Researcher: The target is the Lj965 prophage protein from Bacillaceae.

Target sequence: MLTQEEANVFINSLKRLLSEPSLEFPNPGKKLMLECKDGKNNKYAIDIVRGRQKPSKATYQTRYNKATVLIRVDIDGPPHDNPDGEEIPCPHIHIYREGFEDKWAYPLDKEMATKSEDLIQVLIDFLAYNNISNMHEINIQGGDLLDGS

Starting minibinder: DEDDLTEEELEIMRVMAESMAEFAKKNGRGGSDWFERFLNRFKNMSEESKKELIKEYEKLLKQ

A model of the two together, with the target as the first chain:
């Protein structure tokens, strides 16, 4: 279990992806896990999971030490009930809170500007939210990777 | 102004923004505000989080 101070440090740390140069964006019902490290060799996993029955449904999350969820973005899923009883519509972002794990969610647009209907744009914005420093080394395949140019 | 970011802090934000801009462009997405987005996020960090980010980034820059 992390203190809030520890979790905030890990959420905001400068991270480098350890993934291969080419990544396949998941097809519906599939998932992808990316590994990254910060400068103190703390390890993180970034998970992207797509819904099988609903291709627009997706979850993007970051785990500390492959276990503790620090942040999680949900796209086109059900609303979430916070511990205080407030219902938070999707899209929303869960942020680790000491004593509550990932049970607290917030409207996504309060934390992250994105186009939630474009799952590649969400990935790009999520990686930026995680302070990933080496994106120029990575290529994403699949999804809507081509514009009209 | 003494609340302005240092040159080092600005350079860190530029490097991060350039990396994301290149990545977004490769994937057919525009985004001309990456520097501002990273800058705003940095300004909203606690002072301890700011120090840790700079410390870790300085190690990477000096290799």
């Amino acid at each position: 279990m992390l203190t809030q101070e520890e979790a905030n440090v890990f959420i905001n740390s400068l991270k480098r992806l350890l993934s291969e140069p080419s990544l396949e964006f998941p097809n519906p019902g599939k998932k992808l896990m990316l590994e990254c490290k910060d400068g103190k060799n703390n390890k993180y996993a970034i998970d992207i999971v797509r819904g099988r029955q609903k291709p627009s449904k997706a979850t993007y999350q970051t785990r500390y030490n492959k276990a503790t969820v620090l942040i999680r973005v949900d796209i086109d899923g059900p609303p979430h009930d916070n511990p205080d009883g407030e219902e938070i519509p999707c899209p929303h972002i869960h942020i680790y809170r000491e004593g509550f794990e990932d049970k607290w969610a917030y409207p996504l647009d309060k934390e992250m500007a994105t186009k939630s209907e474009d799952l590649i744009q969400v990935l790009i914005d999520f990686l930026a939210y995680n302070n990933i420093s080496n994106m120029h080394e990575i290529n994403i395949q699949g999804g809507d990777l081509l514009d009209g140019s | 102004d003494e609340d302005d970011l240092t040159e080092e802090e600005l350079e860190i934000m530029r490097v991060m923004a350039e990396s994301m801009a290149e990545f977004a462009k490769k994937n057919g997405r525009g985004g001309s505000d990456w520097f501002e987005r990273f800058l705003n996020r940095f300004k909203n960090m606690s002072e301890e989080s700011k120090k840790e980010l700079i410390k870790e980034y300085e190690k990477l820059l000096k290799q």

Modeller: All structures and binding effects here are computed predictions, not measurements.

Researcher: The first trial is L53I, in binder helix 3, where the leucine rests against target L14. What happens?

Modeller: It is predicted to boost binding greatly and becomes the running best. I53 only grazes target N12 and L14, but binder S19, E48 and E56 gain contacts with target H136, V9 and G39, respectively. The beta-branched side chain may help the helices settle against the target.

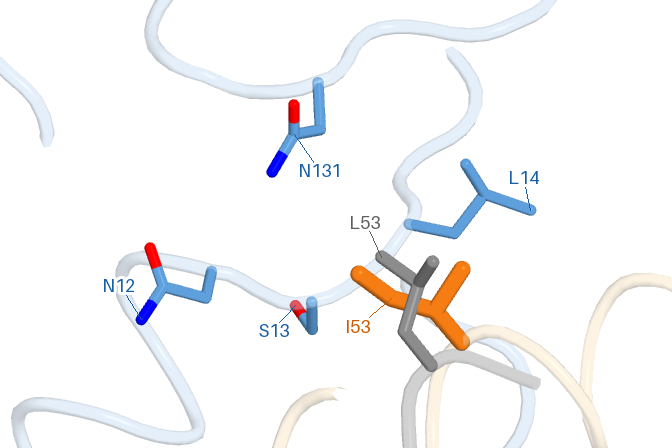
L53I near target N12, S13, L14 and N131, with the old side chain gray, the new one orange and target residues blue. The close-ups each come from a single predicted structure, whose polar contacts are dashed; some don't hold up in repeat predictions, and the text doesn't count them.

Researcher: What about M45A/Y57F? Loop residue M45 touches target N12, and Y57 in helix 3 skims target L14.

Modeller: The pair comes out far behind in the prediction. F57 meets target L14, but A45 has no lasting contact and the binder shifts. Alanine may be too short, though either replacement could be responsible.

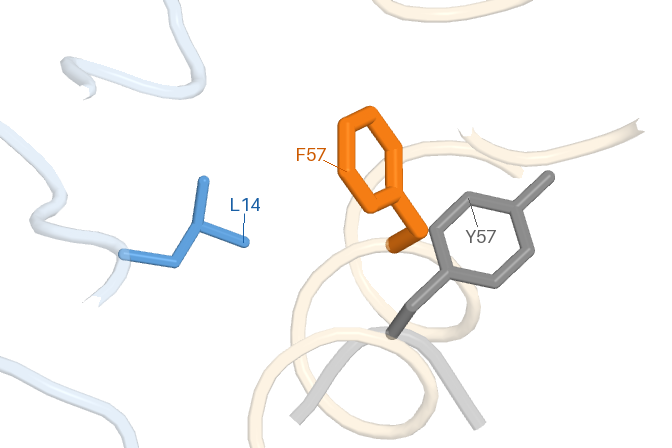
Y57F beside target L14.

Researcher: And R41N/E52Q? R41 in helix 2 hydrogen-bonds to target N12 and the Y129 backbone while lying against Y129. E52 in helix 3 forms a salt bridge with target K40.

Modeller: The modelled interaction gets much weaker. N41 merely touches target N12, and Q52 holds target K40 through a hydrogen bond. Lost reach and lost charge pairing could both matter.

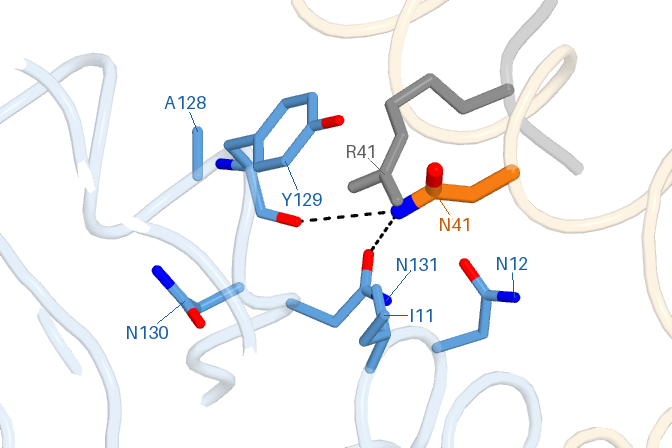
R41N with target I11, N12 and A128 through N131.

Researcher: What does M16Q do? This helix 1 methionine sits against target L14 and N131.

Modeller: It is predicted to be deleterious. Q16 only brushes those residues, so in this setting glutamine seems to give up packing without a compensating bond.

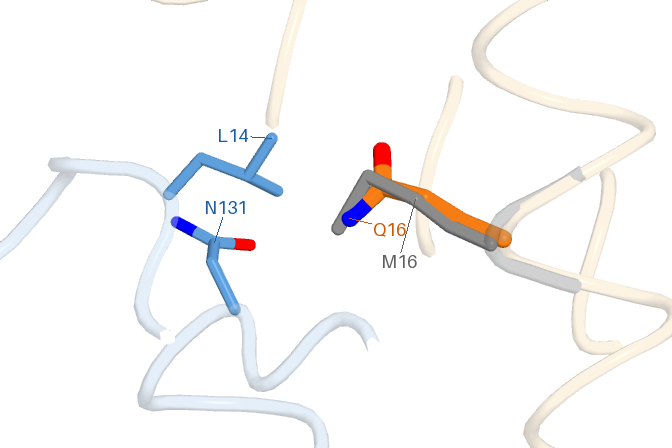
M16Q beside target L14 and N131.

Researcher: Next is K26F/S49T. K26 in helix 1 hydrogen-bonds to the target's H136 backbone, and S49 in helix 3 lightly touches target N8, V9 and N12.

Modeller: Predicted binding diminishes sharply. F26 leans on target N139, T49 stays marginal, and binder S19 loses its hydrogen bonds to target M135 and H136. Phenylalanine cannot supply lysine's side-chain bond, which may contribute.

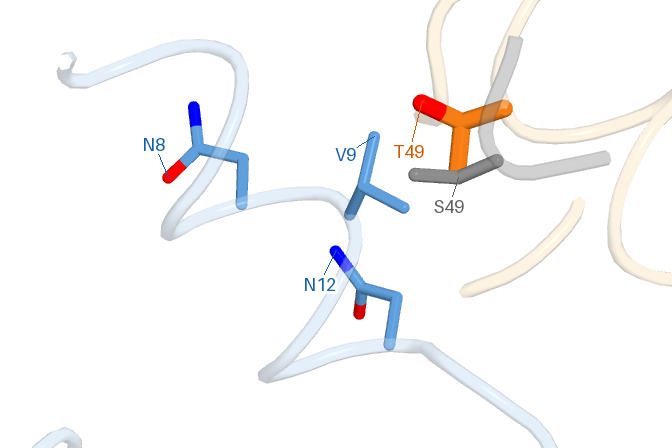
S49T near target N8, V9 and N12.

Researcher: How does R29I/E56N fare? Loop residue R29 pairs with target D118 and lies along I120 and I124. E56 in helix 3 touches target L14 and bonds to the G39 backbone, close to the like-charged D38.

Modeller: It falls far behind, and the prediction cannot place the binder reliably. Losing the salt bridge is a plausible cause, but there are no dependable contacts to interpret.

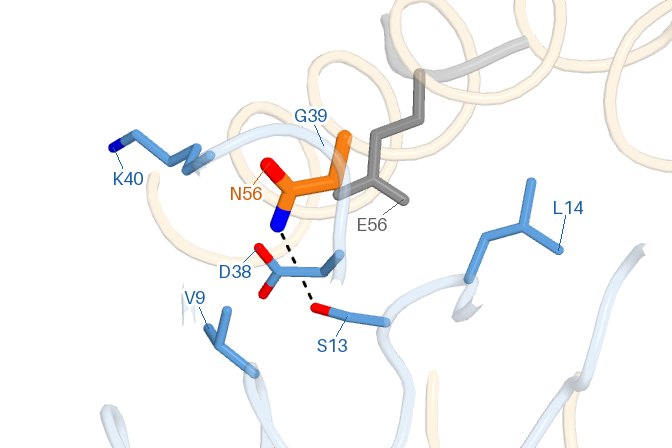
E56N with target V9, S13, L14, D38, G39 and K40.

Researcher: And R41L alone, replacing the arginine that bonds to target N12 and Y129?

Modeller: That is predicted to be severely deleterious, leaving no trustworthy binding arrangement. Leucine's side chain cannot hydrogen-bond, which suggests that arginine's polar tip anchors helix 2.

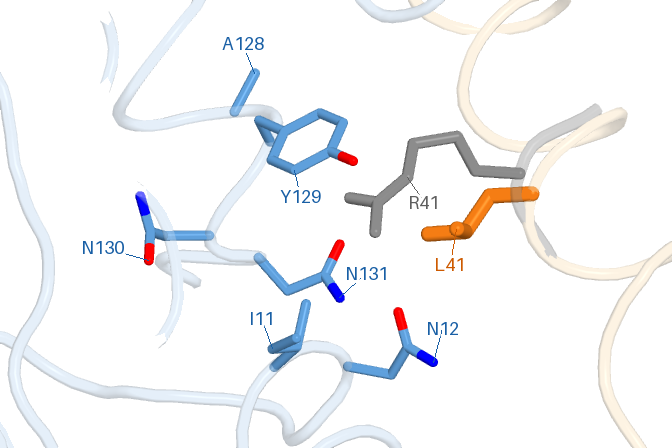
R41L laid onto the earlier design's pose, with target I11, N12 and A128 through N131.

Researcher: Consider R29K/E48N. R29 pairs with target D118, while E48 in helix 3 touches target V9 and the similarly charged E5.

Modeller: The modelled interaction weakens greatly. K29 keeps the salt bridge and packing, while N48 disengages and binder E56 loses its bond to target G39. Keeping the charge at position 29 appears insufficient for this pair.

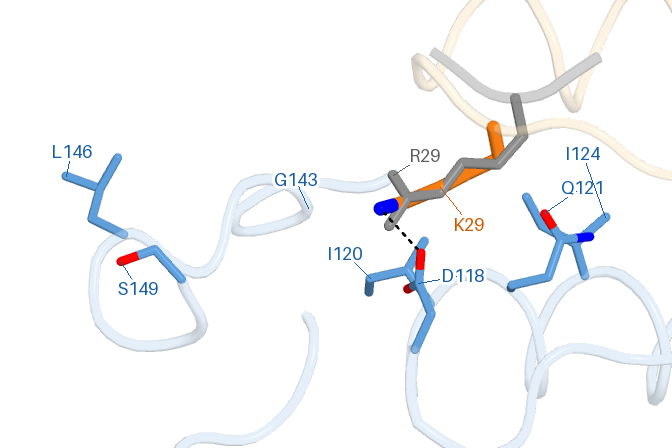
R29K among target residues including D118, I120, Q121 and I124.

Researcher: What of I53N/Y57V? Both helix 3 residues graze target L14, and I53 also grazes target N12.

Modeller: Together they are predicted to diminish binding greatly. N53 contacts target L14, V57 has no stable partner, and binder N27, R37 and F38 lose contacts. Reducing hydrophobic bulk here may disturb how the helices sit.

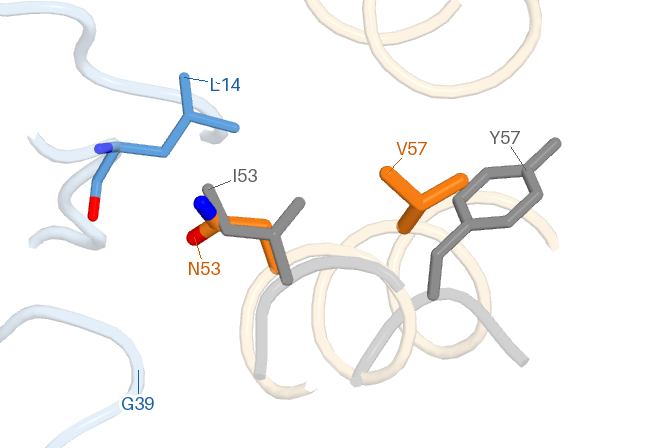
I53N/Y57V near target L14 and G39, with the old binder laid onto the new pose.

Researcher: Then R29I/K59Y? R29 has its bridge to target D118, and K59 in helix 3 bonds to the target's G39 backbone.

Modeller: The prediction puts it far behind. I29 retains only target I124, Y59 makes no steady contact, and the binder moves, losing hydrogen bonds from its S19. Either vanished polar link might have helped fix the orientation.

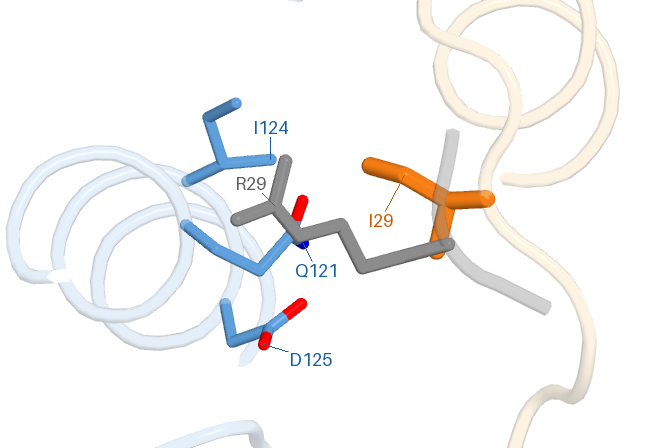
R29I near target Q121, I124 and D125, with the old binder laid onto the new pose.

Researcher: What about S32E, at a loop position with no regular target contact?

Modeller: It is predicted to be neutral and is not kept. E32 also finds no steady partner, probably explaining the indifference.

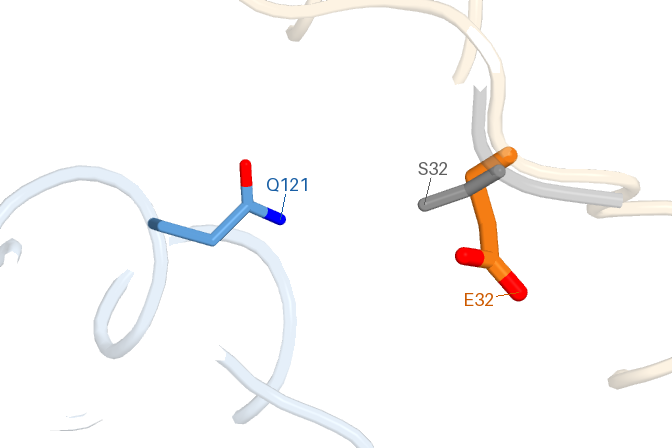
S32E near target Q121.

Researcher: And E56N alone? The glutamate contacts target L14 and G39, beside the acidic D38.

Modeller: The modelled interaction gets weaker. N56 hydrogen-bonds to target D38 and G39 but leaves L14, and binder M20 and W34 lose target I124. The shorter reach may cost more than relieving the repulsion gains.

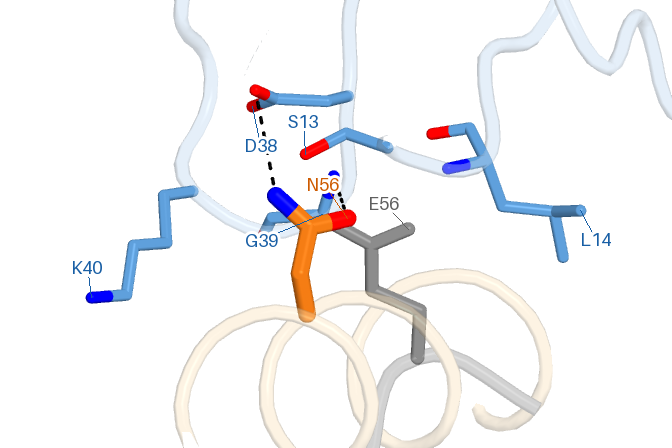
E56N with target S13, L14, D38, G39 and K40.

Researcher: How about N27S/E56R? N27 in helix 1 rests on target I120 and I140, and E56 on target L14 and G39.

Modeller: This is predicted to be strongly deleterious. Neither new residue engages steadily, the binder shifts, and its F23 loses target L127 and I140. Serine may be too small or arginine too bulky; the trial cannot separate them.

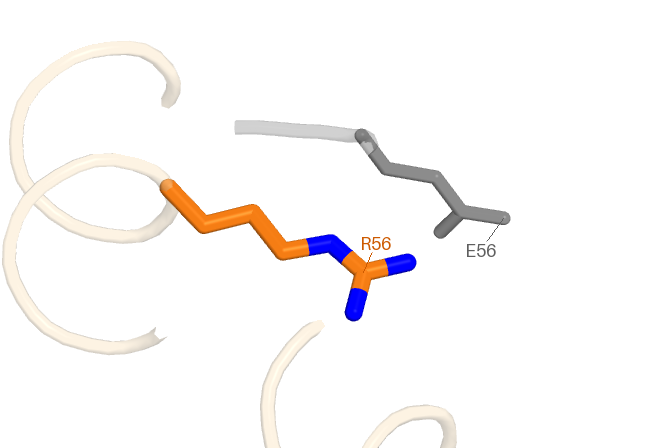
E56R, with the old binder laid onto the new pose and no target residue close enough to draw.

Researcher: Next comes K26I/F38K. K26 bonds to the target's H136 backbone, and F38 in helix 2 covers target A128.

Modeller: It comes out far behind in the prediction. K38 hydrogen-bonds to target A128 and N131, but I26 hardly reaches target N139. Binder S19 loses its bonds, as in the trial containing K26F, hinting that K26 steadies that edge.

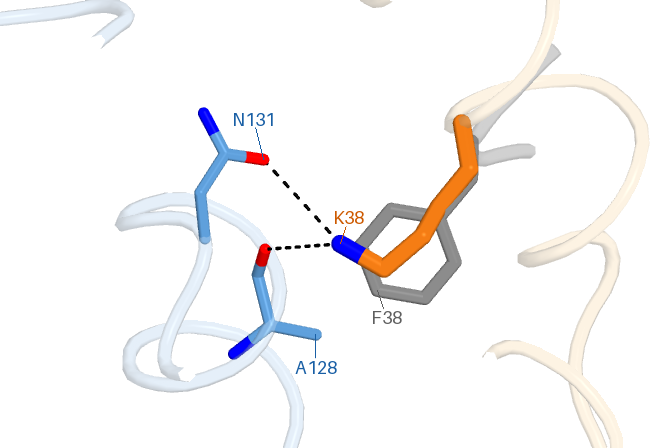
F38K beside target A128 and N131.

Researcher: What does K55E/E56Q do? K55 in helix 3 has no steady target partner, and E56 touches target L14 and G39 near D38.

Modeller: The pair is predicted to be beneficial and joins L53I in the running best. Q56 keeps target L14 and bonds to the G39 and K40 backbones, while E55 has no lasting contact. Glutamine plausibly removes the repulsion while preserving the reach that asparagine lacks, though K55E may contribute.

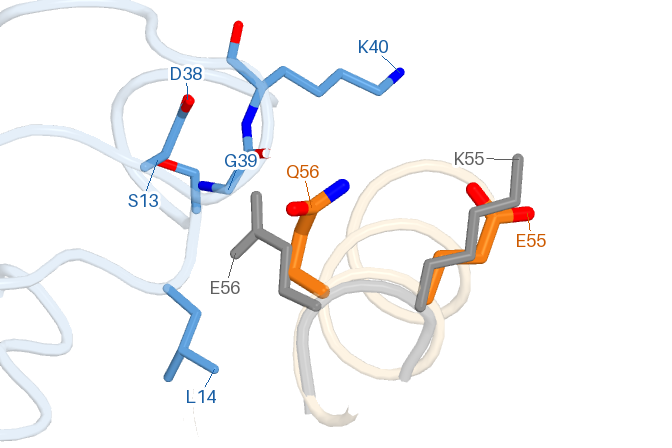
K55E/E56Q with target S13, L14, D38, G39 and K40.

Researcher: And I12F/R41K? I12 in helix 1 makes no consistent target contact, while R41 holds target N12 and Y129.

Modeller: Modelled binding gets far weaker, with no reliable placement. I12F could be involved, but every trial replacing R41 has fared badly, suggesting that charge alone cannot stand in for arginine's branched hydrogen-bonding group.

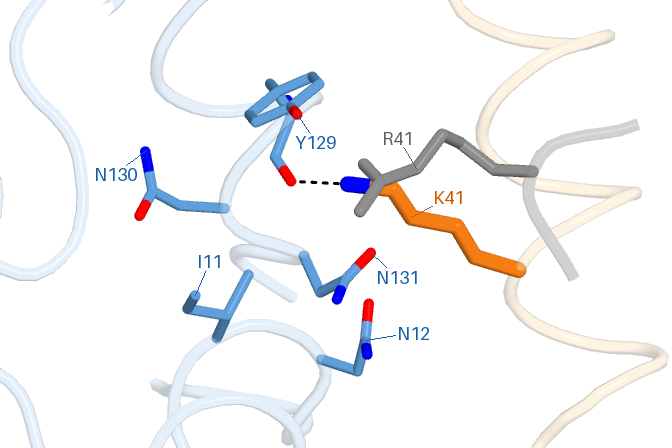
R41K with target I11, N12, Y129, N130 and N131.

Researcher: What about M16Q/W34Y? M16 now touches target L14, N131 and S133, and W34 in helix 2 lies over target I124, D125 and A128.

Modeller: It comes out ahead in the prediction and becomes the running best. Q16 hydrogen-bonds to target N131, and Y34 bonds to target D125 while keeping A128, although binder S19 loses backbone partners. The new bonds may outweigh the lost packing. M16Q alone was deleterious in an earlier design, so context seems to matter, and W34Y is never tested separately.

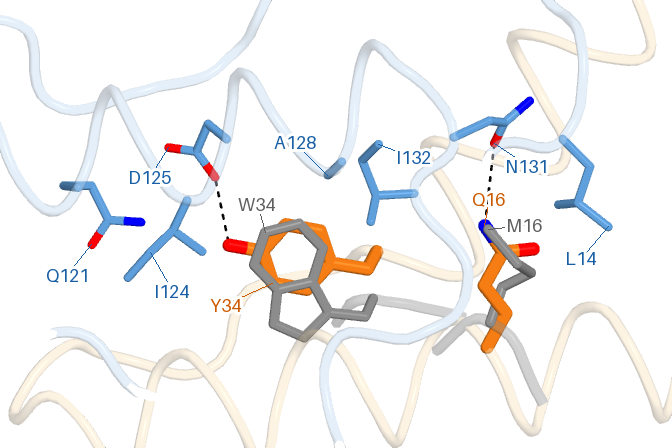
M16Q/W34Y among target residues including L14, I124, D125, A128 and N131.

Researcher: And I53P/L60V, both in helix 3? I53 now rests on target S13, and L60 skims target L14.

Modeller: They are predicted to diminish binding greatly. P53 just brushes target N12, V60 loses touch, and the links from binder Q16 to target N131 and binder E52 to target K40 disappear. Proline may distort the helix, though its effect is not isolated.

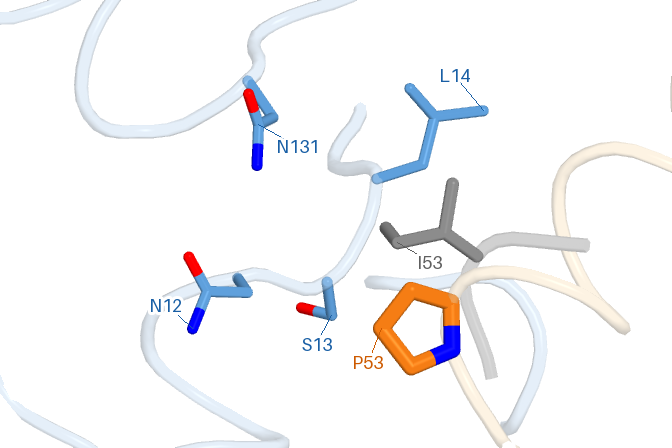
I53P near target N12, S13, L14 and N131.

Researcher: Which design is best overall?

Modeller: The one carrying M16Q/W34Y/L53I/K55E/E56Q, which is predicted to be far ahead of the start and has a confidently modelled interface.

Final sequence: DEDDLTEEELEIMRVQAESMAEFAKKNGRGGSDYFERFLNRFKNMSEESKKEIIEQYEKLLKQ

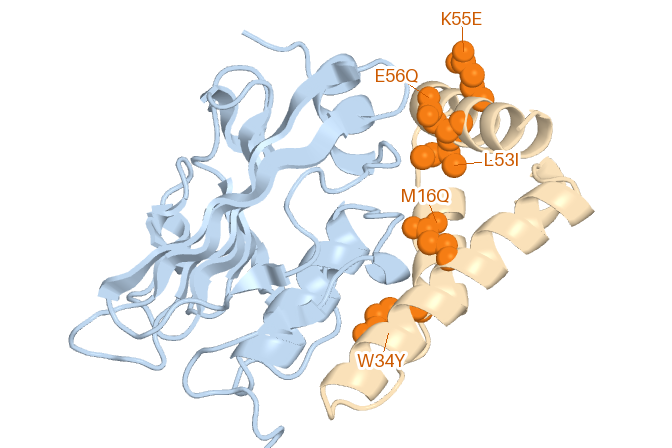
The whole final complex, with the target pale blue, the binder pale orange and side chains that differ from the start as orange spheres.

Researcher: What does this target want from a binder?

Modeller: The predictions favor hydrophobic side chains at binder M20, F23, A24 and F38, covering the target patch of I124, A128, M135 and I140, though that rests mainly on contacts. Around it they favor long polar anchors: binder R41 for target N12 and Y129, which has the clearest support, R29 for target D118, and R37 for target D125. Hydrogen-bonding groups suit binder positions 16, 26 and 34, facing target N131, N139 and D125, with Q16 favored only in the design that also has Y34.

Along helix 3, they favor isoleucine at 53, a neutral glutamine at 56 near target L14, and acidic E52 and E55, which both pair with target K40 in the final model. They disfavor replacing binder R41 or shortening position 56 to asparagine. On the less certain evidence of paired replacements, they also disfavor hydrophobic residues at 26 or 29, and asparagine or proline at 53.